A protein surface crowded with aspartates and glutamates is awkward to bind. Carboxylates hold water tightly, and a partner that covers them has to make up for the water it displaces. The site here, on a DUF5319 domain-containing protein from Umezawaea, is largely helical and mixes such acids with nonpolar side chains. The binder is a nanobody. Every structure and binding outcome below is predicted by computer, and none has been measured.

The target: MAEPEEDHEHPELGDEERAELVGDLSDLAVYQALLEPGGVRGIVVDCGECEEPHFHDWALLRASLEQLLHDGRMRPHEPAYDPDPSSYVTWEYCRGYADGVTASEEAR

The starting nanobody: QVQLQESGGGLVQPGGSLRLSCAASGFTISSSIMSWVRQAPEKGLEWVSTIRLIGNAIYYKDSVKGRFTVSRDNAKNTLYLQMNSLKPEDAAQYYCARRDPGGPVIFRRRIDLRGQGTQVTVSS

Predicted complex (target, then binder):
Amino acid sequence: MAEPEEDHEHPELGDEERAELVGDLSDLAVYQALLEPGGVRGIVVDCGECEEPHFHDWALLRASLEQLLHDGRMRPHEPAYDPDPSSYVTWEYCRGYADGVTASEEAR
Amino acid sequence: QVQLQESGGGLVQPGGSLRLSCAASGFTISSSIMSWVRQAPEKGLEWVSTIRLIGNAIYYKDSVKGRFTVSRDNAKNTLYLQMNSLKPEDAAQYYCARRDPGGPVIFRRRIDLRGQGTQVTVSS
């Protein structure tokens, strides 16, 4: 059986792309820890190609980003199976929530 | 309205230093992912550094790591780029930029606000 073609299908990640992935993985871990206990299942993003919202569960998204970081292969956005839209939040929402938690901790 | 204003550029000899400033108005830089990018004549936009919110994590392009330092003064709503050991290849128009927070996947827009830039020239 031939080797997987994923290694030959993608250009190598540049400095910016690697920095973005490392930062996004770090942020994702924080967001999941803060929001998953309250019932948030993951992230919703707008898809520029299809112009529809796509829902990504925490663990699936992490695995996809880790795969991209390690071997340059990532299938474009895999939506959550049968999503309940009310269980997903935007990346901006996660950032605002985390900022709010940080501000409360500093005021203490 | 929402604006970014870069300053601090100039002419410097190789090995010299400059400190760029980026003053933000209409939004709070402490709540945004901010980047420094640069553009040499007739070249595309090149990423230099990004400062993220959580943990104040800062990432640099490999060729500037150890020479450039990003910092943020939240009280002044200002982002800084300290550039040391400047090289001719660092000469460019430098911009600060607010990153589109749309998500971690390929659909995230990279920049949704950029200033007019400040020129850095490196020559003997």

Residues are numbered sequentially along each chain, without an antibody scheme. At the start, binder R52 in CDR2 forms salt bridges with target D24 and D27, while binder R99 in CDR3 pairs with target E16 and E20. Binder P104 rests against target D24, L61, L65 and W91. Each round mutates the best nanobody so far, called the parent.

Round 1 tries R52N, which is classed as reducing predicted affinity. The parent's arginine lies against target G23 and D24 and pairs with D24 and D27. Asparagine is shorter and uncharged, so it probably cannot do the same job, though the variant cannot be placed reliably enough to read its contacts. The parent stays.

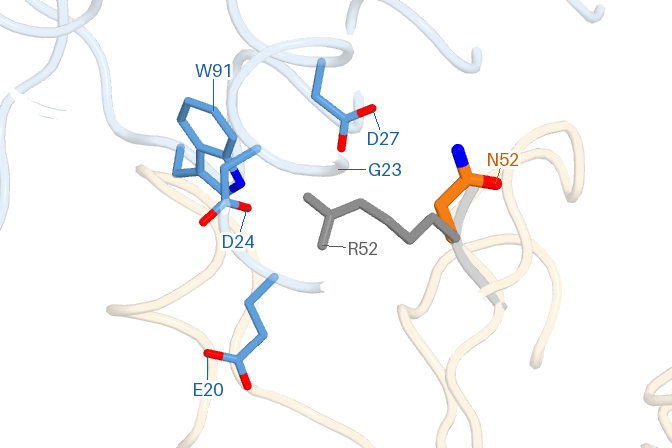
R52N laid onto the parent's pose, with the old side chain gray, the new one orange, and target residues including G23, D24 and D27 blue. Only one of the repeated predictions is pictured each time, with dashes for its possible hydrogen bonds; the text counts only contacts that most of the models share.

With R52Q in round 2, the binder is expected to bind less tightly. Again no trustworthy arrangement of the complex emerges. Glutamine reaches farther than asparagine but is still neutral, which suggests that a little extra length cannot replace a positive charge beside target D24 and D27. Arginine is kept.

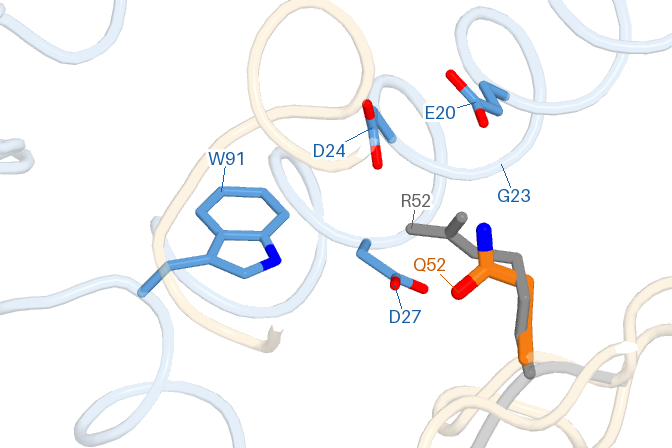
R52Q laid onto the parent's pose, near target E20, G23, D24 and D27.

In round 3, predicted affinity for the P101G variant goes up sharply. Proline and glycine alike only graze target W91, E92 and R95, so local contacts do not explain the gain. Elsewhere, binder R52 adds a hydrogen bond to the target G23 backbone, binder I106 meets target E17 and E20, and binder P104 leaves target L65. Glycine may let CDR3 take a shape that proline forbids. This becomes the parent.

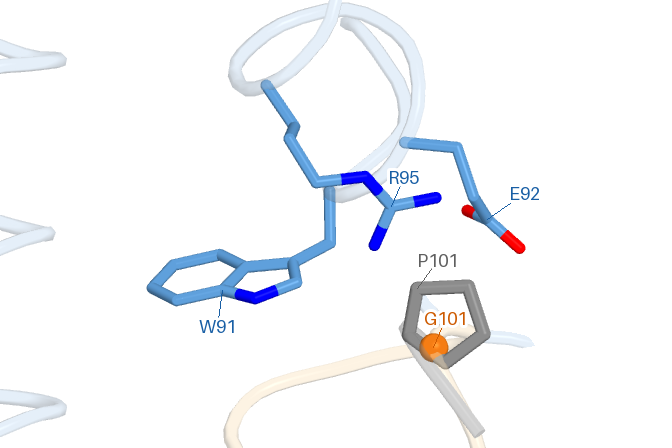
P101G beside target W91, E92 and R95.

For S31T with R52W, in round 4, predicted binding is much lower. The parent's S31 backbone hydrogen-bonds to target R95, and its R52 pairs with target D24 and D27, but the variant's placement is too uncertain for comparison. A bulky, neutral indole seems ill suited to those acids, although the threonine may share the blame. Neither mutation is kept.

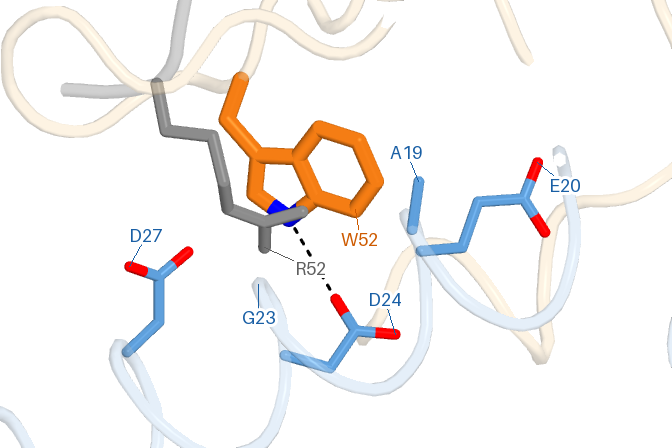
R52W with target A19, E20, G23, D24 and D27.

For G103P, in round 5, the model expects binding to rise. Glycine offered a backbone hydrogen bond to target W91, whereas proline lays its ring against target V45 and W91. Binder P104 regains target L65 and binder R109 gains a salt bridge to target D24, while binder I106 lets go of target E17, E20 and L21. Proline plausibly adds nonpolar surface and steadies the loop. It is carried forward.

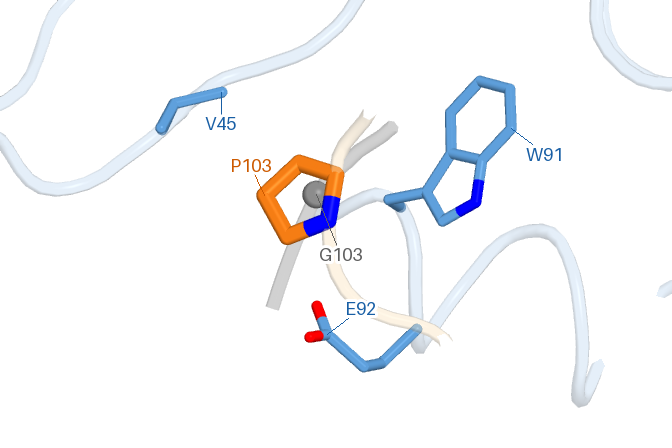
G103P next to target V45, W91 and E92.

Round 6 combines L53P and V105Y, and the prediction classes the pair as affinity-enhancing. Binder position 53 gives up its packing against target R95 and now just skims target D99. At binder position 105, a valine that hardly reached target M74 becomes a tyrosine resting on target V45. Binder R52 also gains a hydrogen bond to the target E20 backbone, and binder R108 meets target E16. The aromatic ring may extend the nonpolar contact, but either mutation could be responsible. Both join the parent.

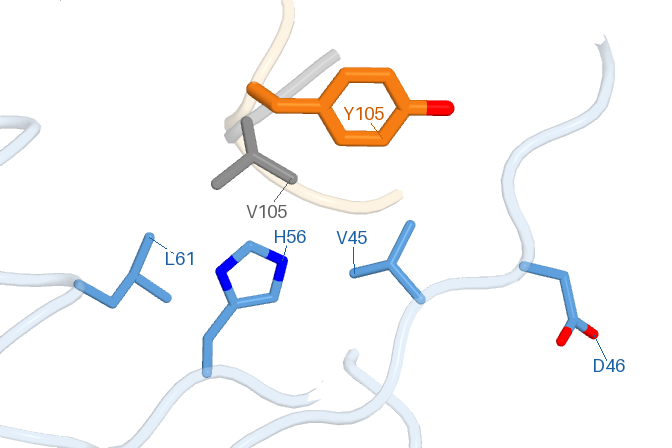
V105Y among target V45, D46, H56 and L61.

Round 7 returns to R52N, and with it the current parent is expected to bind less tightly. This time the contacts can be read. Asparagine touches target G23 and hydrogen-bonds to D27, but loses arginine's salt bridges to target E20, D24 and D27, along with its bonds to the target backbone. Among other adjustments, binder S31 gains a hydrogen bond to target D99 and binder D62 leaves target D15. A neutral amide seems a poor substitute amid so much negative charge, so R52 stays.

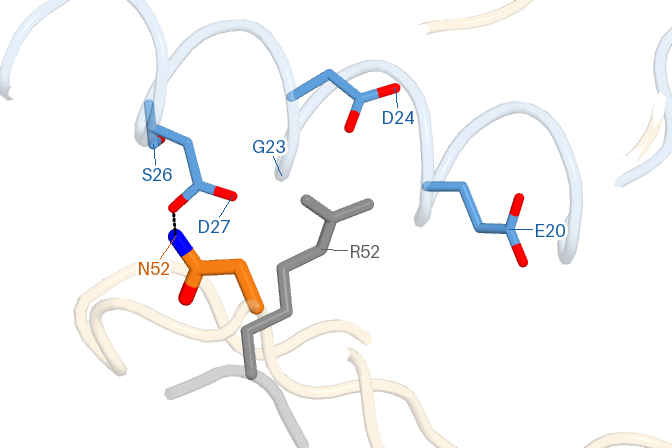
R52N with target E20, G23, D24, S26 and D27.

Predicted affinity for the R99K variant, in round 8, stays about the same. Lysine preserves the salt bridges to target E16 and E20, suggesting that either positive side chain will serve. Binder R52 loses its hydrogen bonds to the target backbone at no evident cost. With no clear gain, the parent is unchanged.

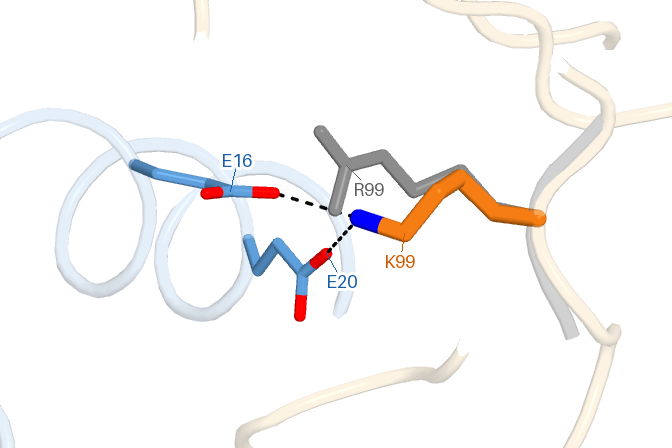
R99K beside target E16 and E20.

For F107M, in round 9, computed binding is roughly steady. Phenylalanine leans on target L68, while methionine finds no lasting contact with the target. That bit of nonpolar packing apparently contributes little. The parent keeps F107.

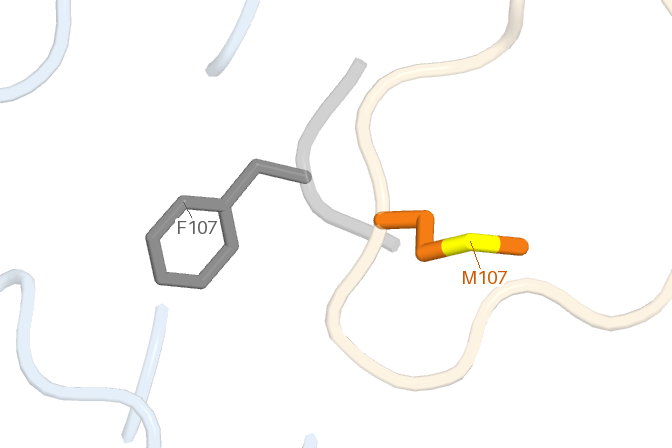
F107M with the parent laid onto the variant's pose, and no target residue near enough to draw.

For S31H, in round 10, the model expects binding to hold about level. Serine sits at the fringe of target R95 and D99, and the larger histidine reaches far enough to press against D99. Meanwhile binder R52 loses its hydrogen bond to the target G23 backbone. These changes may cancel or may both be minor, and serine remains.

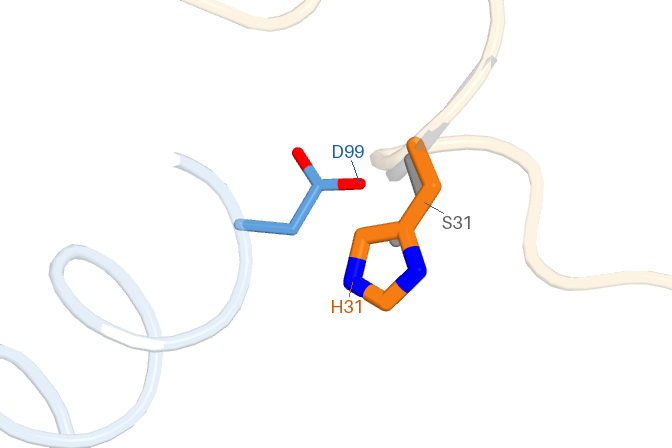
S31H next to target D99.

Round 11 tests Y105F, which is predicted to be essentially affinity-neutral. Phenylalanine keeps tyrosine's contact with target V45 and also touches target H56 and L61. The hydroxyl therefore looks dispensable, and the added contacts bring no clear benefit. Tyrosine stays in the parent.

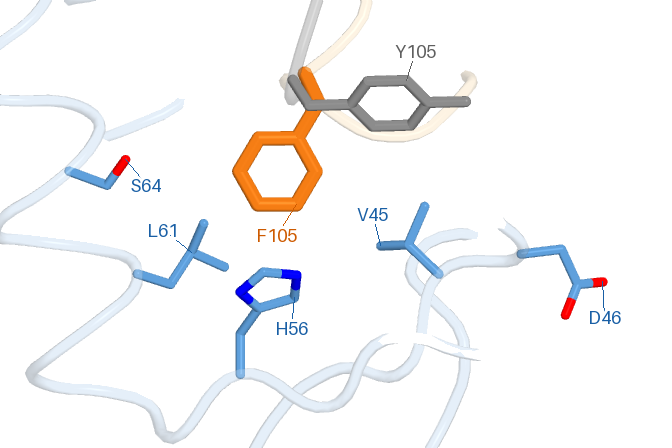
Y105F among target V45, D46, H56, L61 and S64.

With R99H and P104R in round 12, the binder is expected to bind far less tightly. Histidine, mostly uncharged at neutral pH, loses the salt bridges to target E16 and E20. Binder position 104 abandons target D24, L65 and W91, and its new arginine pairs with target E17 and E20. The nanobody shifts, separating its G102 from target W91 and its P103 from target V45. New salt bridges apparently cannot repay this disruption, though the cost of each mutation is unknown. Both are dropped.

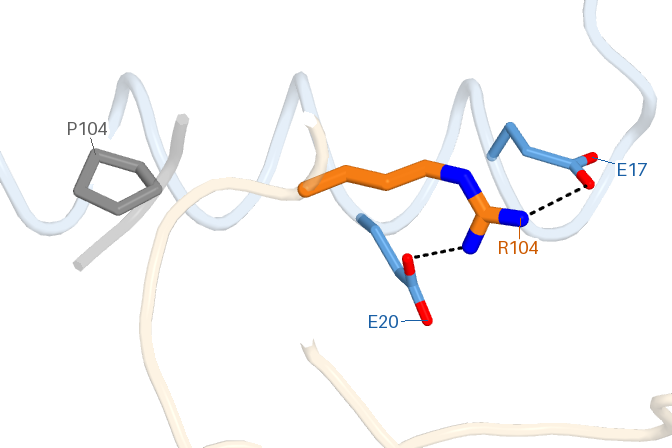
P104R near target E17 and E20, with the parent laid onto the variant's pose.

In round 13, predicted affinity for the R109Y variant is little changed. Arginine forms salt bridges with target E20 and D24. Tyrosine still lies against E20 and offers D24 a hydrogen bond, while binder R108 slips off target E16. Charge seems optional here, perhaps because binder R52 and R99 already attend to these acids. The parent stands.

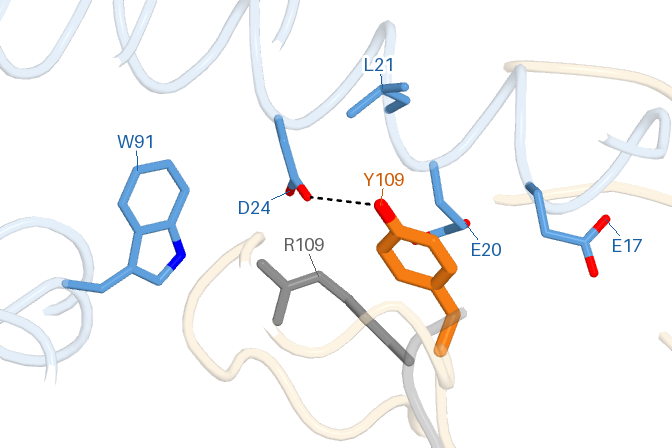
R109Y with target E17, E20, L21, D24 and W91.

For S31N with P53L, in round 14, modelled binding is lower. Asparagine, like serine, only brushes target D99, and the restored leucine again meets target R95. Binder Y105 picks up target P76, but backbone hydrogen bonds disappear between binder G101 and target R95, binder G102 and target W91, and binder R52 and target E20. This hints that P53 helps seat the loops, although the asparagine cannot be ruled out. Neither mutation is adopted.

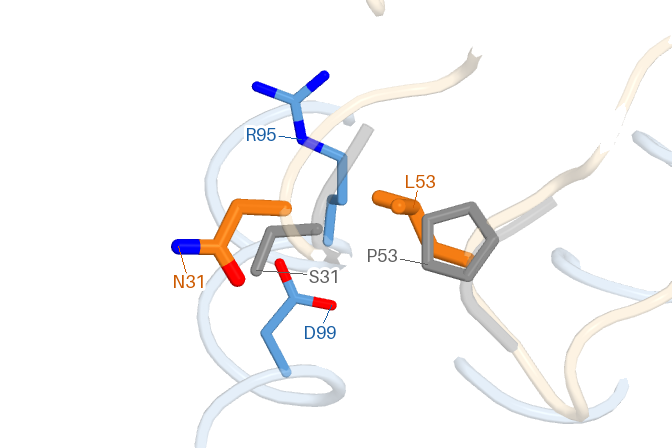
P53L and S31N near target R95 and D99.

For F107V with R108N, in round 15, the model expects binding to more or less hold. Valine gives up the contact with target L68 and scarcely reaches M74. Asparagine loses arginine's salt bridge to target E17 and its packing against E16, and binder P103 eases off target W91. Both mutated positions appear peripheral, in agreement with F107M. The parent is retained.

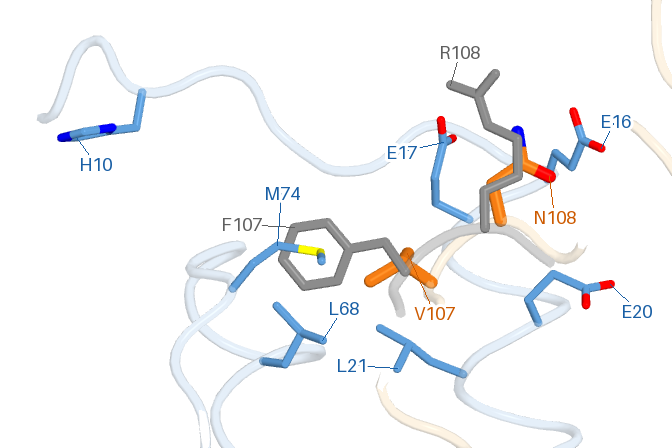
F107V and R108N with target residues including E16, E17, E20, L68 and M74.

Round 16 pairs R99H with P103M, a combination predicted to be strongly affinity-reducing. Histidine again forfeits the salt bridges to target E16 and E20, and methionine makes only glancing contact where proline sat against target V45 and W91. The nanobody moves, and its Y105 trades target V45 for E17 and E20. R99H is common to both shifted complexes, which makes it a suspect, but it is never tested alone. The pair is discarded.

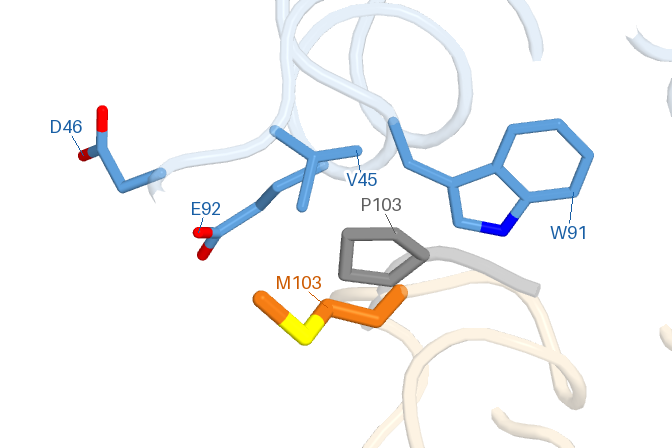
P103M beside target V45, D46, W91 and E92.

The best design overall is the parent from round 6, carrying L53P, P101G, G103P and V105Y. It is predicted to bind far better than the starting nanobody, with moderate confidence in the modelled interface.

Its sequence: QVQLQESGGGLVQPGGSLRLSCAASGFTISSSIMSWVRQAPEKGLEWVSTIRPIGNAIYYKDSVKGRFTVSRDNAKNTLYLQMNSLKPEDAAQYYCARRDGGPPYIFRRRIDLRGQGTQVTVSS

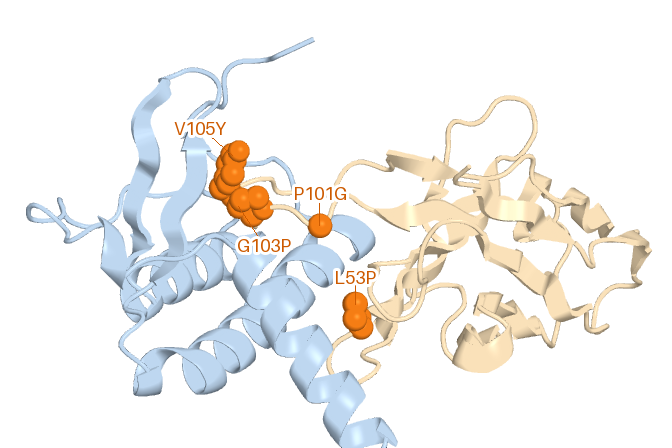
The final complex, with the target pale blue, the binder pale orange, and side chains that differ from the start as orange spheres.

On this target, the predictions favor well-placed positive charge along the acidic helix. Binder position 52 prefers arginine, which spans target E20, D24 and D27, and binder position 99 takes arginine or lysine opposite target E16 and E20. The charges at binder 108 and 109 appear replaceable, as does the ring at 107. Binder W47, I54 and Y59 cover the target from D15 to Y31, though they are never varied and their preferences remain unknown.

The predictions also favor a CDR3 shaped to the nonpolar patch around target V45, L65 and W91. In the binder, that means glycine at 101, proline at 103, the original proline at 104, and tyrosine or phenylalanine at 105, accompanied by proline at 53 in CDR2. They argue against a neutral residue at 52, proline at 101, and combinations that remove the charge at 99 while replacing either CDR3 proline at 103 or 104 with a long, flexible side chain.